# Side-chain substitutions in a minibinder against an HTH iclR-type protein

The target is the HTH iclR-type domain-containing protein from Clostridiales bacterium.

Target sequence: MGDPISLTASQIRYLLTMKDLDHEGIGVRGIKVASALGFSRPSVHTMLNTFREMGLIRKDDYGIARFTDLGLEIVTRYSCYYQSLIRVLAAYFPPDEHLQAAVYAFMAEIPENRLKALACGYQKAAQRPN

Starting binder: PLPRLRAIRDADELRRYGKRALAYLRDDDLPPPDDLDEDDLEDLIEAAMYLFAYIYSRIRRRRAA

Structure prediction before any mutation:
Amino acid sequence: MGDPISLTASQIRYLLTMKDLDHEGIGVRGIKVASALGFSRPSVHTMLNTFREMGLIRKDDYGIARFTDLGLEIVTRYSCYYQSLIRVLAAYFPPDEHLQAAVYAFMAEIPENRLKALACGYQKAAQRPN
Amino acid sequence: PLPRLRAIRDADELRRYGKRALAYLRDDDLPPPDDLDEDDLEDLIEAAMYLFAYIYSRIRRRRAA
């Protein structure tokens, strides 16, 4: 199936972290992303360049990375999927960095329409116990 | 009635169930999210739990090594 955007687990982790750091749409500097993730600045620079080439972010004259409209739409959907999954899975697994990493990898392994179905299903199961 | 993750006794069994679940979750014949019935959704949730358990187990083993 031709999905317009396919994200790796690492890309999902970066994008969700950048969304969390991007208070009120001001944008994020690479040094803040590197500090939050514990990655080197060159590695973060490489990943941000990949996101720019994918059309998910743009940089201004001061080196601040901001989501494009496309990037914001994608990261907002994936943030919703992530929160739905982590909320349910925390009942079964310790809420640690292993759980977070597993959720990123899980989200990268299956098609987005299945992530959407699972997120909706977990909400329905929580609201309507039969 | 969502199943709790069952204790699986060894890594090979967990790998087999996780890979089976992955194939199921990638199946193009499944209905779109808005058209899933309750049985389909229960199947998806069960498969997701097996796949997740497998992924989680792999991540813990890599970091323990």

All structures and outcomes here are computed predictions, not experimental measurements.

## Variant 1: M49K and F52M

M49K and F52M, both in binder helix 3, are predicted to be harmless together, and the starting design stays as the parent sequence. Lys49 gives up methionine's contact with target Leu89 but hydrogen-bonds to target Tyr92. Met52 covers most of the hydrophobic patch that Phe52 occupies, missing only target Leu99, so an aromatic ring seems optional here.

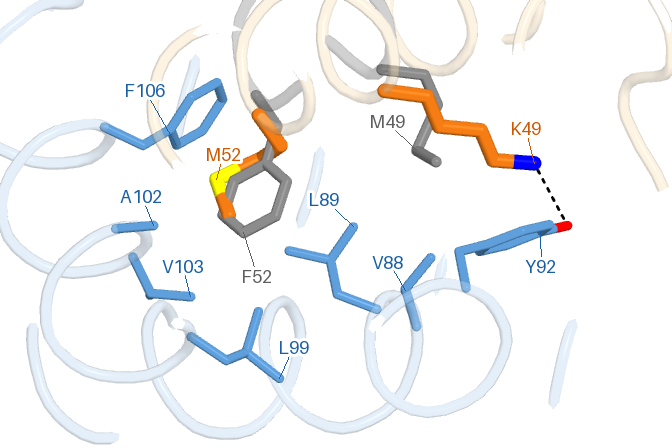
M49K and F52M near target Leu89, Tyr92 and Phe106, with old side chains gray, new ones orange and target residues blue. In every panel, a dashed line is a polar contact in that particular model; the discussion ignores those that don't recur across predictions.

## Variant 2: P3F, R26G and A48F

With P3F, R26G and A48F, the design ranks worse. In helix 2, Gly26 loses arginine's salt bridge and hydrogen bond to target Glu109. In helix 3, Ala48 sits against target Phe106 and Leu118, while phenylalanine also reaches Leu85, Leu89 and Tyr122. Position 3 stays off the interface. Lost polar contacts or crowding at 48 could each be responsible.

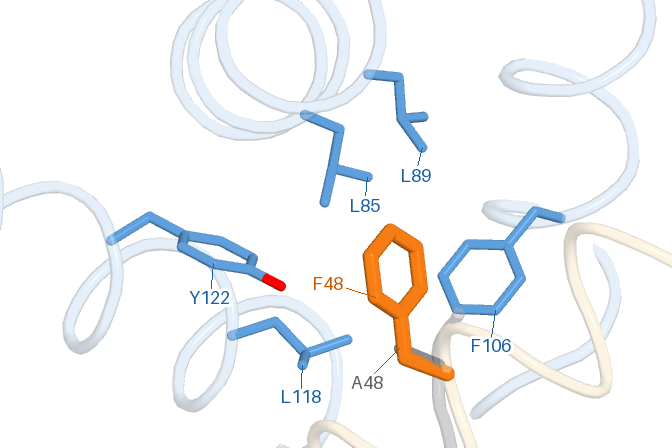
A48F among target Leu85, Leu89, Phe106, Leu118 and Tyr122.

## Variant 3: L36I and I55T

The pair L36I and I55T is expected to reduce affinity. Ile55 in helix 3 lies across target Ala102, Ala105 and Phe106, whereas the smaller, more polar threonine keeps only Ala102. Binder loop residue 36 now just grazes target Ala117, and the binder's Arg26 loses its salt bridge. Thinner hydrophobic packing is a plausible cause.

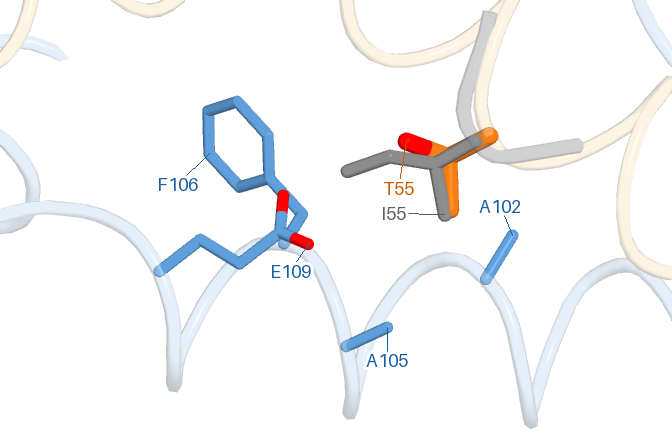
I55T beside target Ala102, Ala105 and Phe106.

## Variant 4: L44M and R63K

L44M and R63K in helix 3 are predicted to be tolerated, and are not carried forward. Met44 rests against target Arg114 and Ala117, which leucine only brushes. Lys63 stays on target His98 and adds a salt bridge to Glu97. Extra contacts, then, need not improve the ranking.

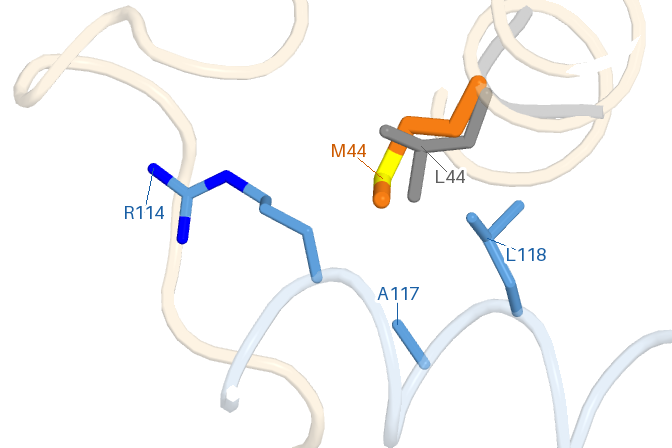
L44M next to target Arg114, Ala117 and Leu118.

## Variant 5: L5R, A48H and R60E

Combining L5R, A48H and R60E gives a far poorer predicted binder. His48 hydrogen-bonds to target Tyr122, but places a bulky, polar ring against Phe106 and Leu118, which probably costs more than the bond returns. Further along helix 3, Glu60 keeps little of arginine's contact with target His98. Position 5 makes no lasting target contact either way.

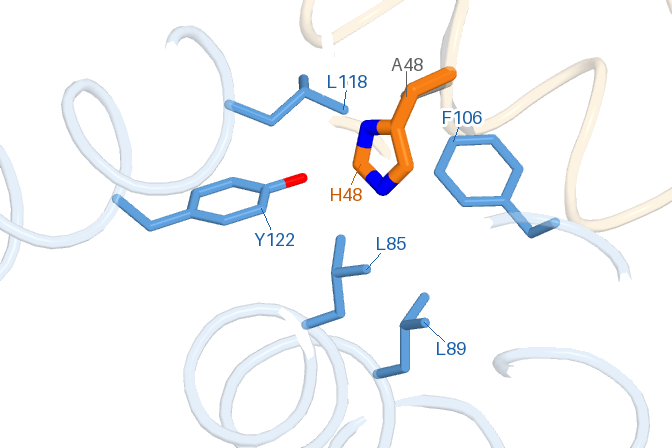
A48H with target Phe106, Leu118 and Tyr122.

## Variant 6: D27N and A48P

D27N with A48P is predicted to be very damaging. The contacts do not explain it: the loop backbone at 27 still hydrogen-bonds to target Arg114, and Pro48 still meets target Phe106 and Leu118. Proline lacks the amide hydrogen that helical bonding requires, so it may destabilize helix 3.

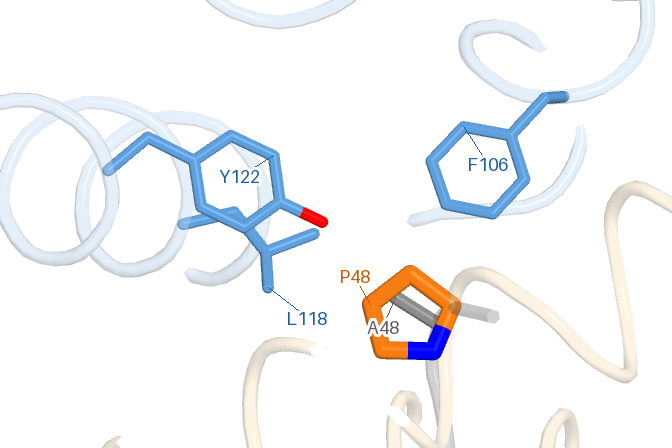
A48P facing target Phe106, Leu118 and Tyr122.

## Variant 7: P33K and L44A

The variant carrying P33K and L44A ranks worse. Pro33, in a binder loop, nestles against target Asn113, Lys116 and Ala117, and lysine holds none of them. A flexible, positive side chain may be a poor match beside the target's own lysine. Ala44 also trims an already marginal contact.

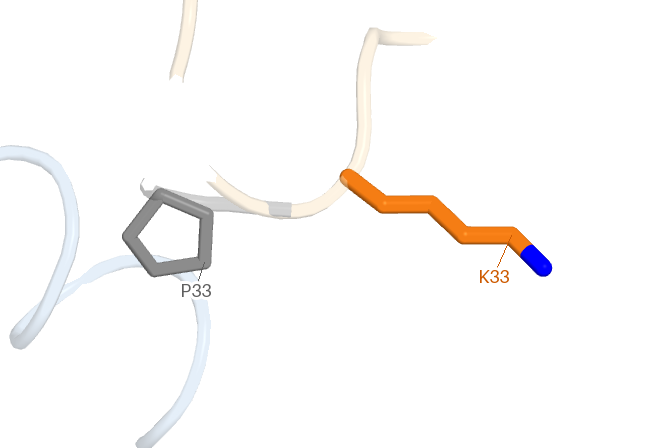
P33K, with the old binder laid onto the new pose and no target residue close enough to draw.

## Variant 8: A23R, L36M and R63A

A23R, L36M and R63A together are predicted to be helpful, and this variant becomes the parent sequence. The contacts offer no clear reason. Position 23 in helix 2 has no stable target partner before or after, Met36 touches target Ala117 as leucine does, and Ala63 largely withdraws from target His98. No single substitution can take the credit.

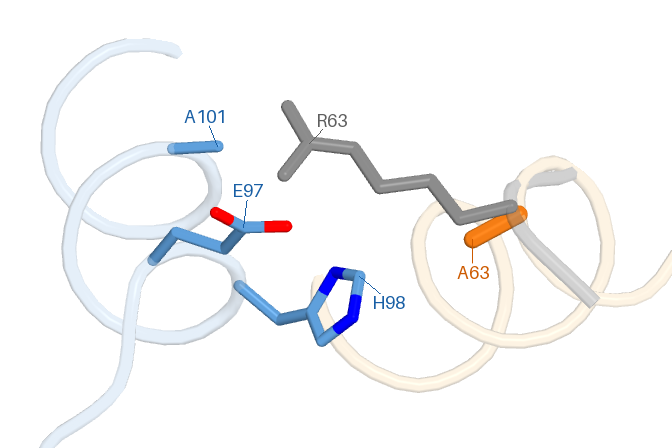
R63A near target Glu97, His98 and Ala101.

## Variant 9: A48D and L51F

On the new parent sequence, A48D and L51F are predicted to be very harmful. Ala48 and Leu51 of helix 3 both lean on target Phe106, but the variant cannot be placed reliably on the target, so its contacts are unknown. Burying a carboxylate among hydrophobic residues is a likely penalty, and the larger ring at 51 may add crowding.

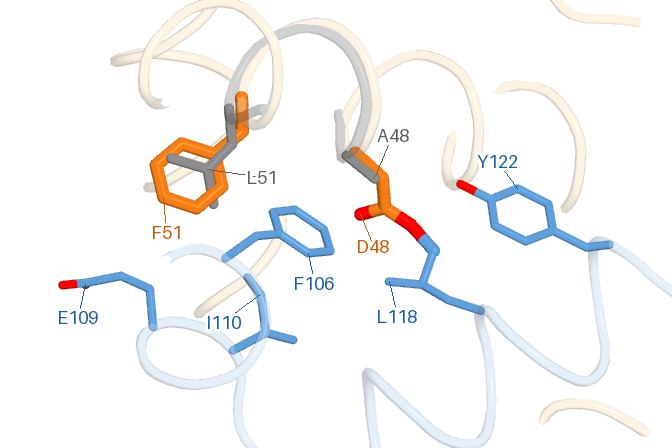
A48D and L51F with target Phe106, Ile110 and Leu118.

## Variant 10: D10N, L44F and A48G

D10N, L44F and A48G rank about level with the parent sequence, which is retained. Gly48 only skims the target, while the binder backbone at 45 and 49 gains hydrogen bonds to target Tyr122, perhaps because the helix can settle closer. Phe44 adds target Arg114, but binder Pro33 and Met36 lose contacts, so gains and losses may cancel. Position 10 lies outside the interface.

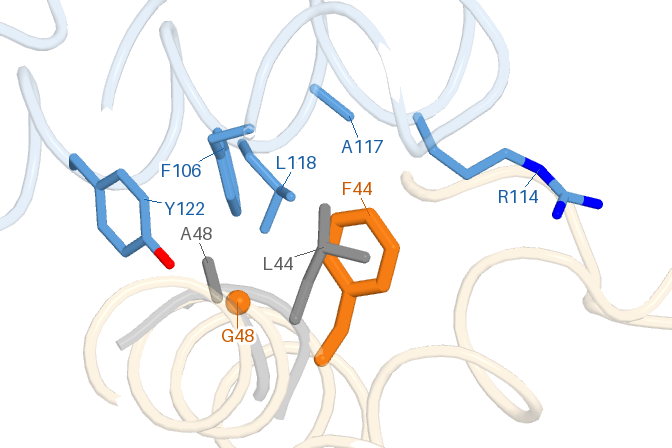
L44F and A48G beside target Phe106, Arg114, Leu118 and Tyr122.

## Variant 11: R26K, P33Y and F52S

The set R26K, P33Y and F52S is predicted to be tolerated, though it is not adopted. Ser52 keeps only target Leu89 from phenylalanine's broad hydrophobic footprint, and Lys26 trades the bonds to target Glu109 for contact with Pro111. Tyr33 lies on target Ala117 and Cys120, while binder Leu51 and Ala53 newly reach target Ile110 and Phe93, respectively. These gains may compensate, but the contacts do not fully explain why such losses cost so little.

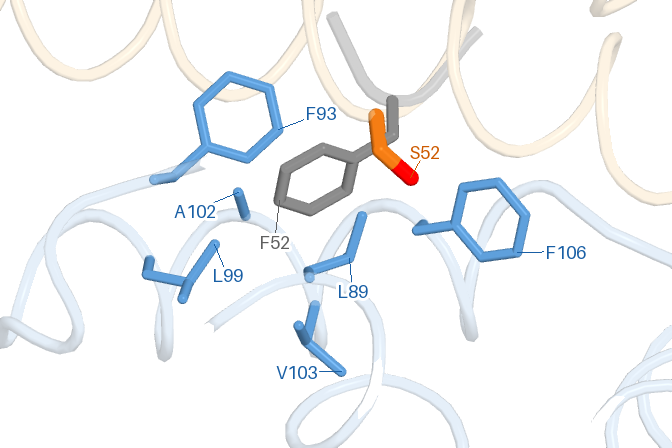
F52S opposite target Leu89, Phe93, Leu99, Val103 and Phe106.

## Variant 12: A48H and L51G

A48H paired with L51G is expected to reduce affinity sharply. His48 again hydrogen-bonds to target Tyr122 amid hydrophobic neighbours. Gly51 abandons leucine's contact with target Phe106 and may loosen the helix. Histidine at 48 is shared with the similarly large decline of variant 5, which implicates it without isolating it.

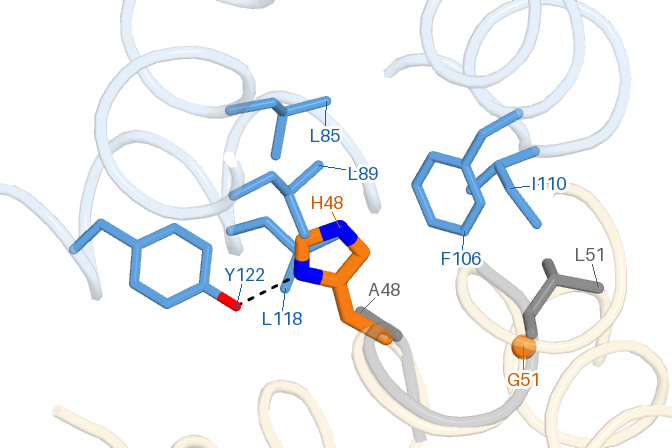
A48H and L51G among target Leu89, Phe106, Leu118 and Tyr122.

## Variant 13: D40E, L44F and I59R

D40E, L44F and I59R, all in helix 3, yield a poorer predicted binder. Arg59 keeps target Ala101 and Ala102 but loses isoleucine's contact with His98, and binder Pro33 and Met36 shed contacts too. Position 40 does not engage the target and L44F belongs to an earlier tolerated set, so suspicion falls on placing a long, charged side chain against the target's alanines.

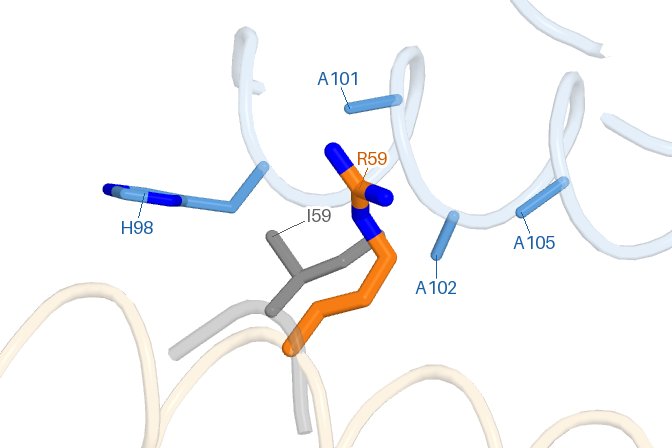
I59R alongside target His98, Ala101 and Ala102.

## Variant 14: L25E and I45L

After L25E and I45L, the design ranks far worse. Leu25 in helix 2 presses on target Ile110 and hydrogen-bonds through its backbone to target Arg114. Glutamate loses both and touches Pro111 instead, while binder Arg26 and Asp27 lose their bonds to target Glu109 and Arg114. Since Leu45 in helix 3 preserves contact with target Tyr122, the likelier cause is a charge at 25 dislodging the surrounding segment.

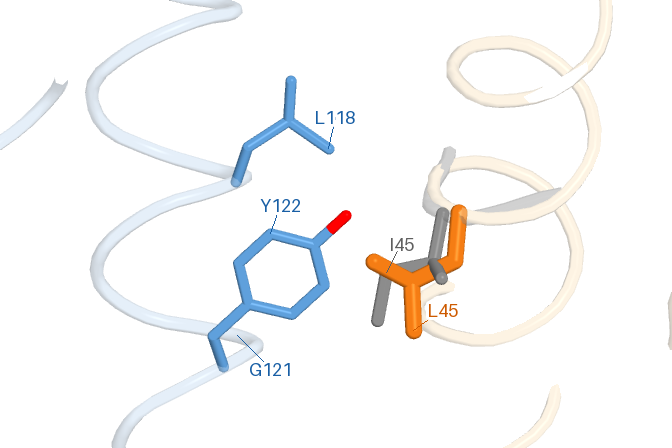
I45L near target Leu118, Gly121 and Tyr122.

## Variant 15: E38H, R58F and R60E

E38H, R58F and R60E in helix 3 are predicted to be harmful. His38 loses a faint contact with target Arg128, and position 58 has no persistent partner in either form. As in variant 5, Glu60 retreats from target His98, suggesting that arginine's reach is useful. The binder's altered charge pattern could also matter.

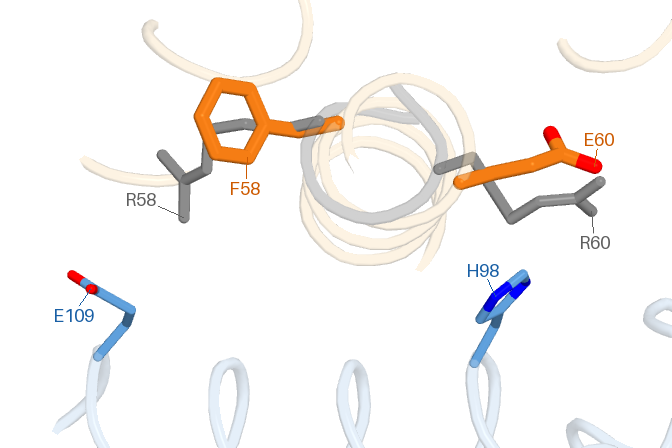
R60E and R58F with target His98 and Glu109.

## Variant 16: I45F and A48G

I45F with A48G is predicted to be advantageous, and both substitutions are kept. Ile45 touches only target Tyr122, whereas phenylalanine spreads over Leu118, Gly121 and Tyr122. The binder backbone at 45 and 49 hydrogen-bonds to that tyrosine, although binder Pro33, Met36 and Leu41 give up some contacts. Those hydrogen bonds also accompany A48G in variant 10 without net benefit, so the added ring may make the difference, possibly helped by the room glycine leaves.

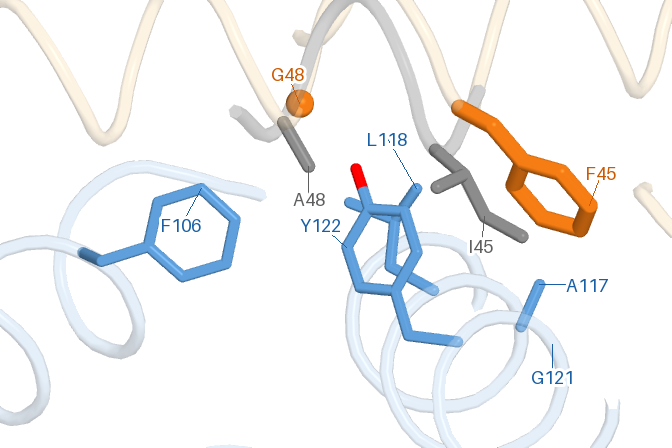
I45F and A48G against target Phe106, Leu118, Gly121 and Tyr122.

## The resulting design: A23R, L36M, I45F, A48G and R63A

Variant 16 is the best design overall. It ranks far better than the start, and its interface is predicted with confidence.

Final binder: PLPRLRAIRDADELRRYGKRALRYLRDDDLPPPDDMDEDDLEDLFEAGMYLFAYIYSRIRRRAAA

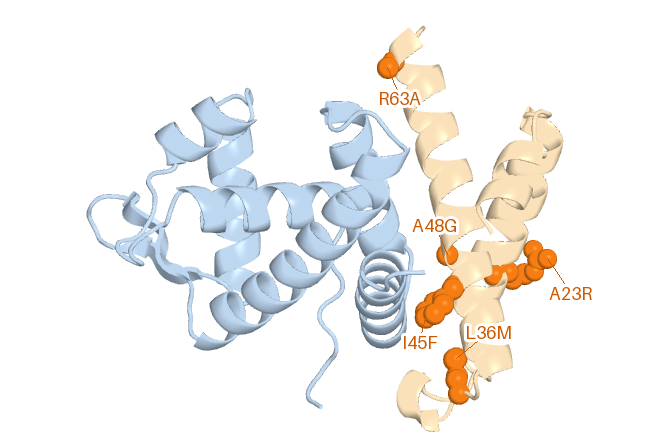
The whole final complex, with the target pale blue, the binder pale orange and side chains that differ from the start as orange spheres.

## What this target wants from a binder

The predictions favor a largely hydrophobic face on binder helix 3. At one end, they prefer aromatic Phe45 paired with Gly48 beside target Leu118 and Tyr122. Binder Leu51, Phe52, Ile55, Tyr56 and Ile59 then cover the target surface around Phe106, Ala102 and Phe93, and binder Arg60 reaches target His98. Sizeable nonpolar side chains appear preferable at 51, 55 and 59, while position 52 accepts methionine or even serine in the combinations tried.

Helix 2 and the following loop supply the other contact region. Here the predictions favor a hydrophobic Leu25 on target Ile110, with binder backbone hydrogen bonds to target Arg114. Binder Arg26 pairs with target Glu109, although one tolerated variant does without that salt bridge.

Above all, the predictions argue against a bulky or charged residue or proline at binder position 48, and against glutamate at 25. Lysine at 33, glycine at 51, threonine at 55, arginine at 59 and glutamate at 60 also occur only in poorer predicted binders. Because every variant combines substitutions, each of these preferences remains an inference.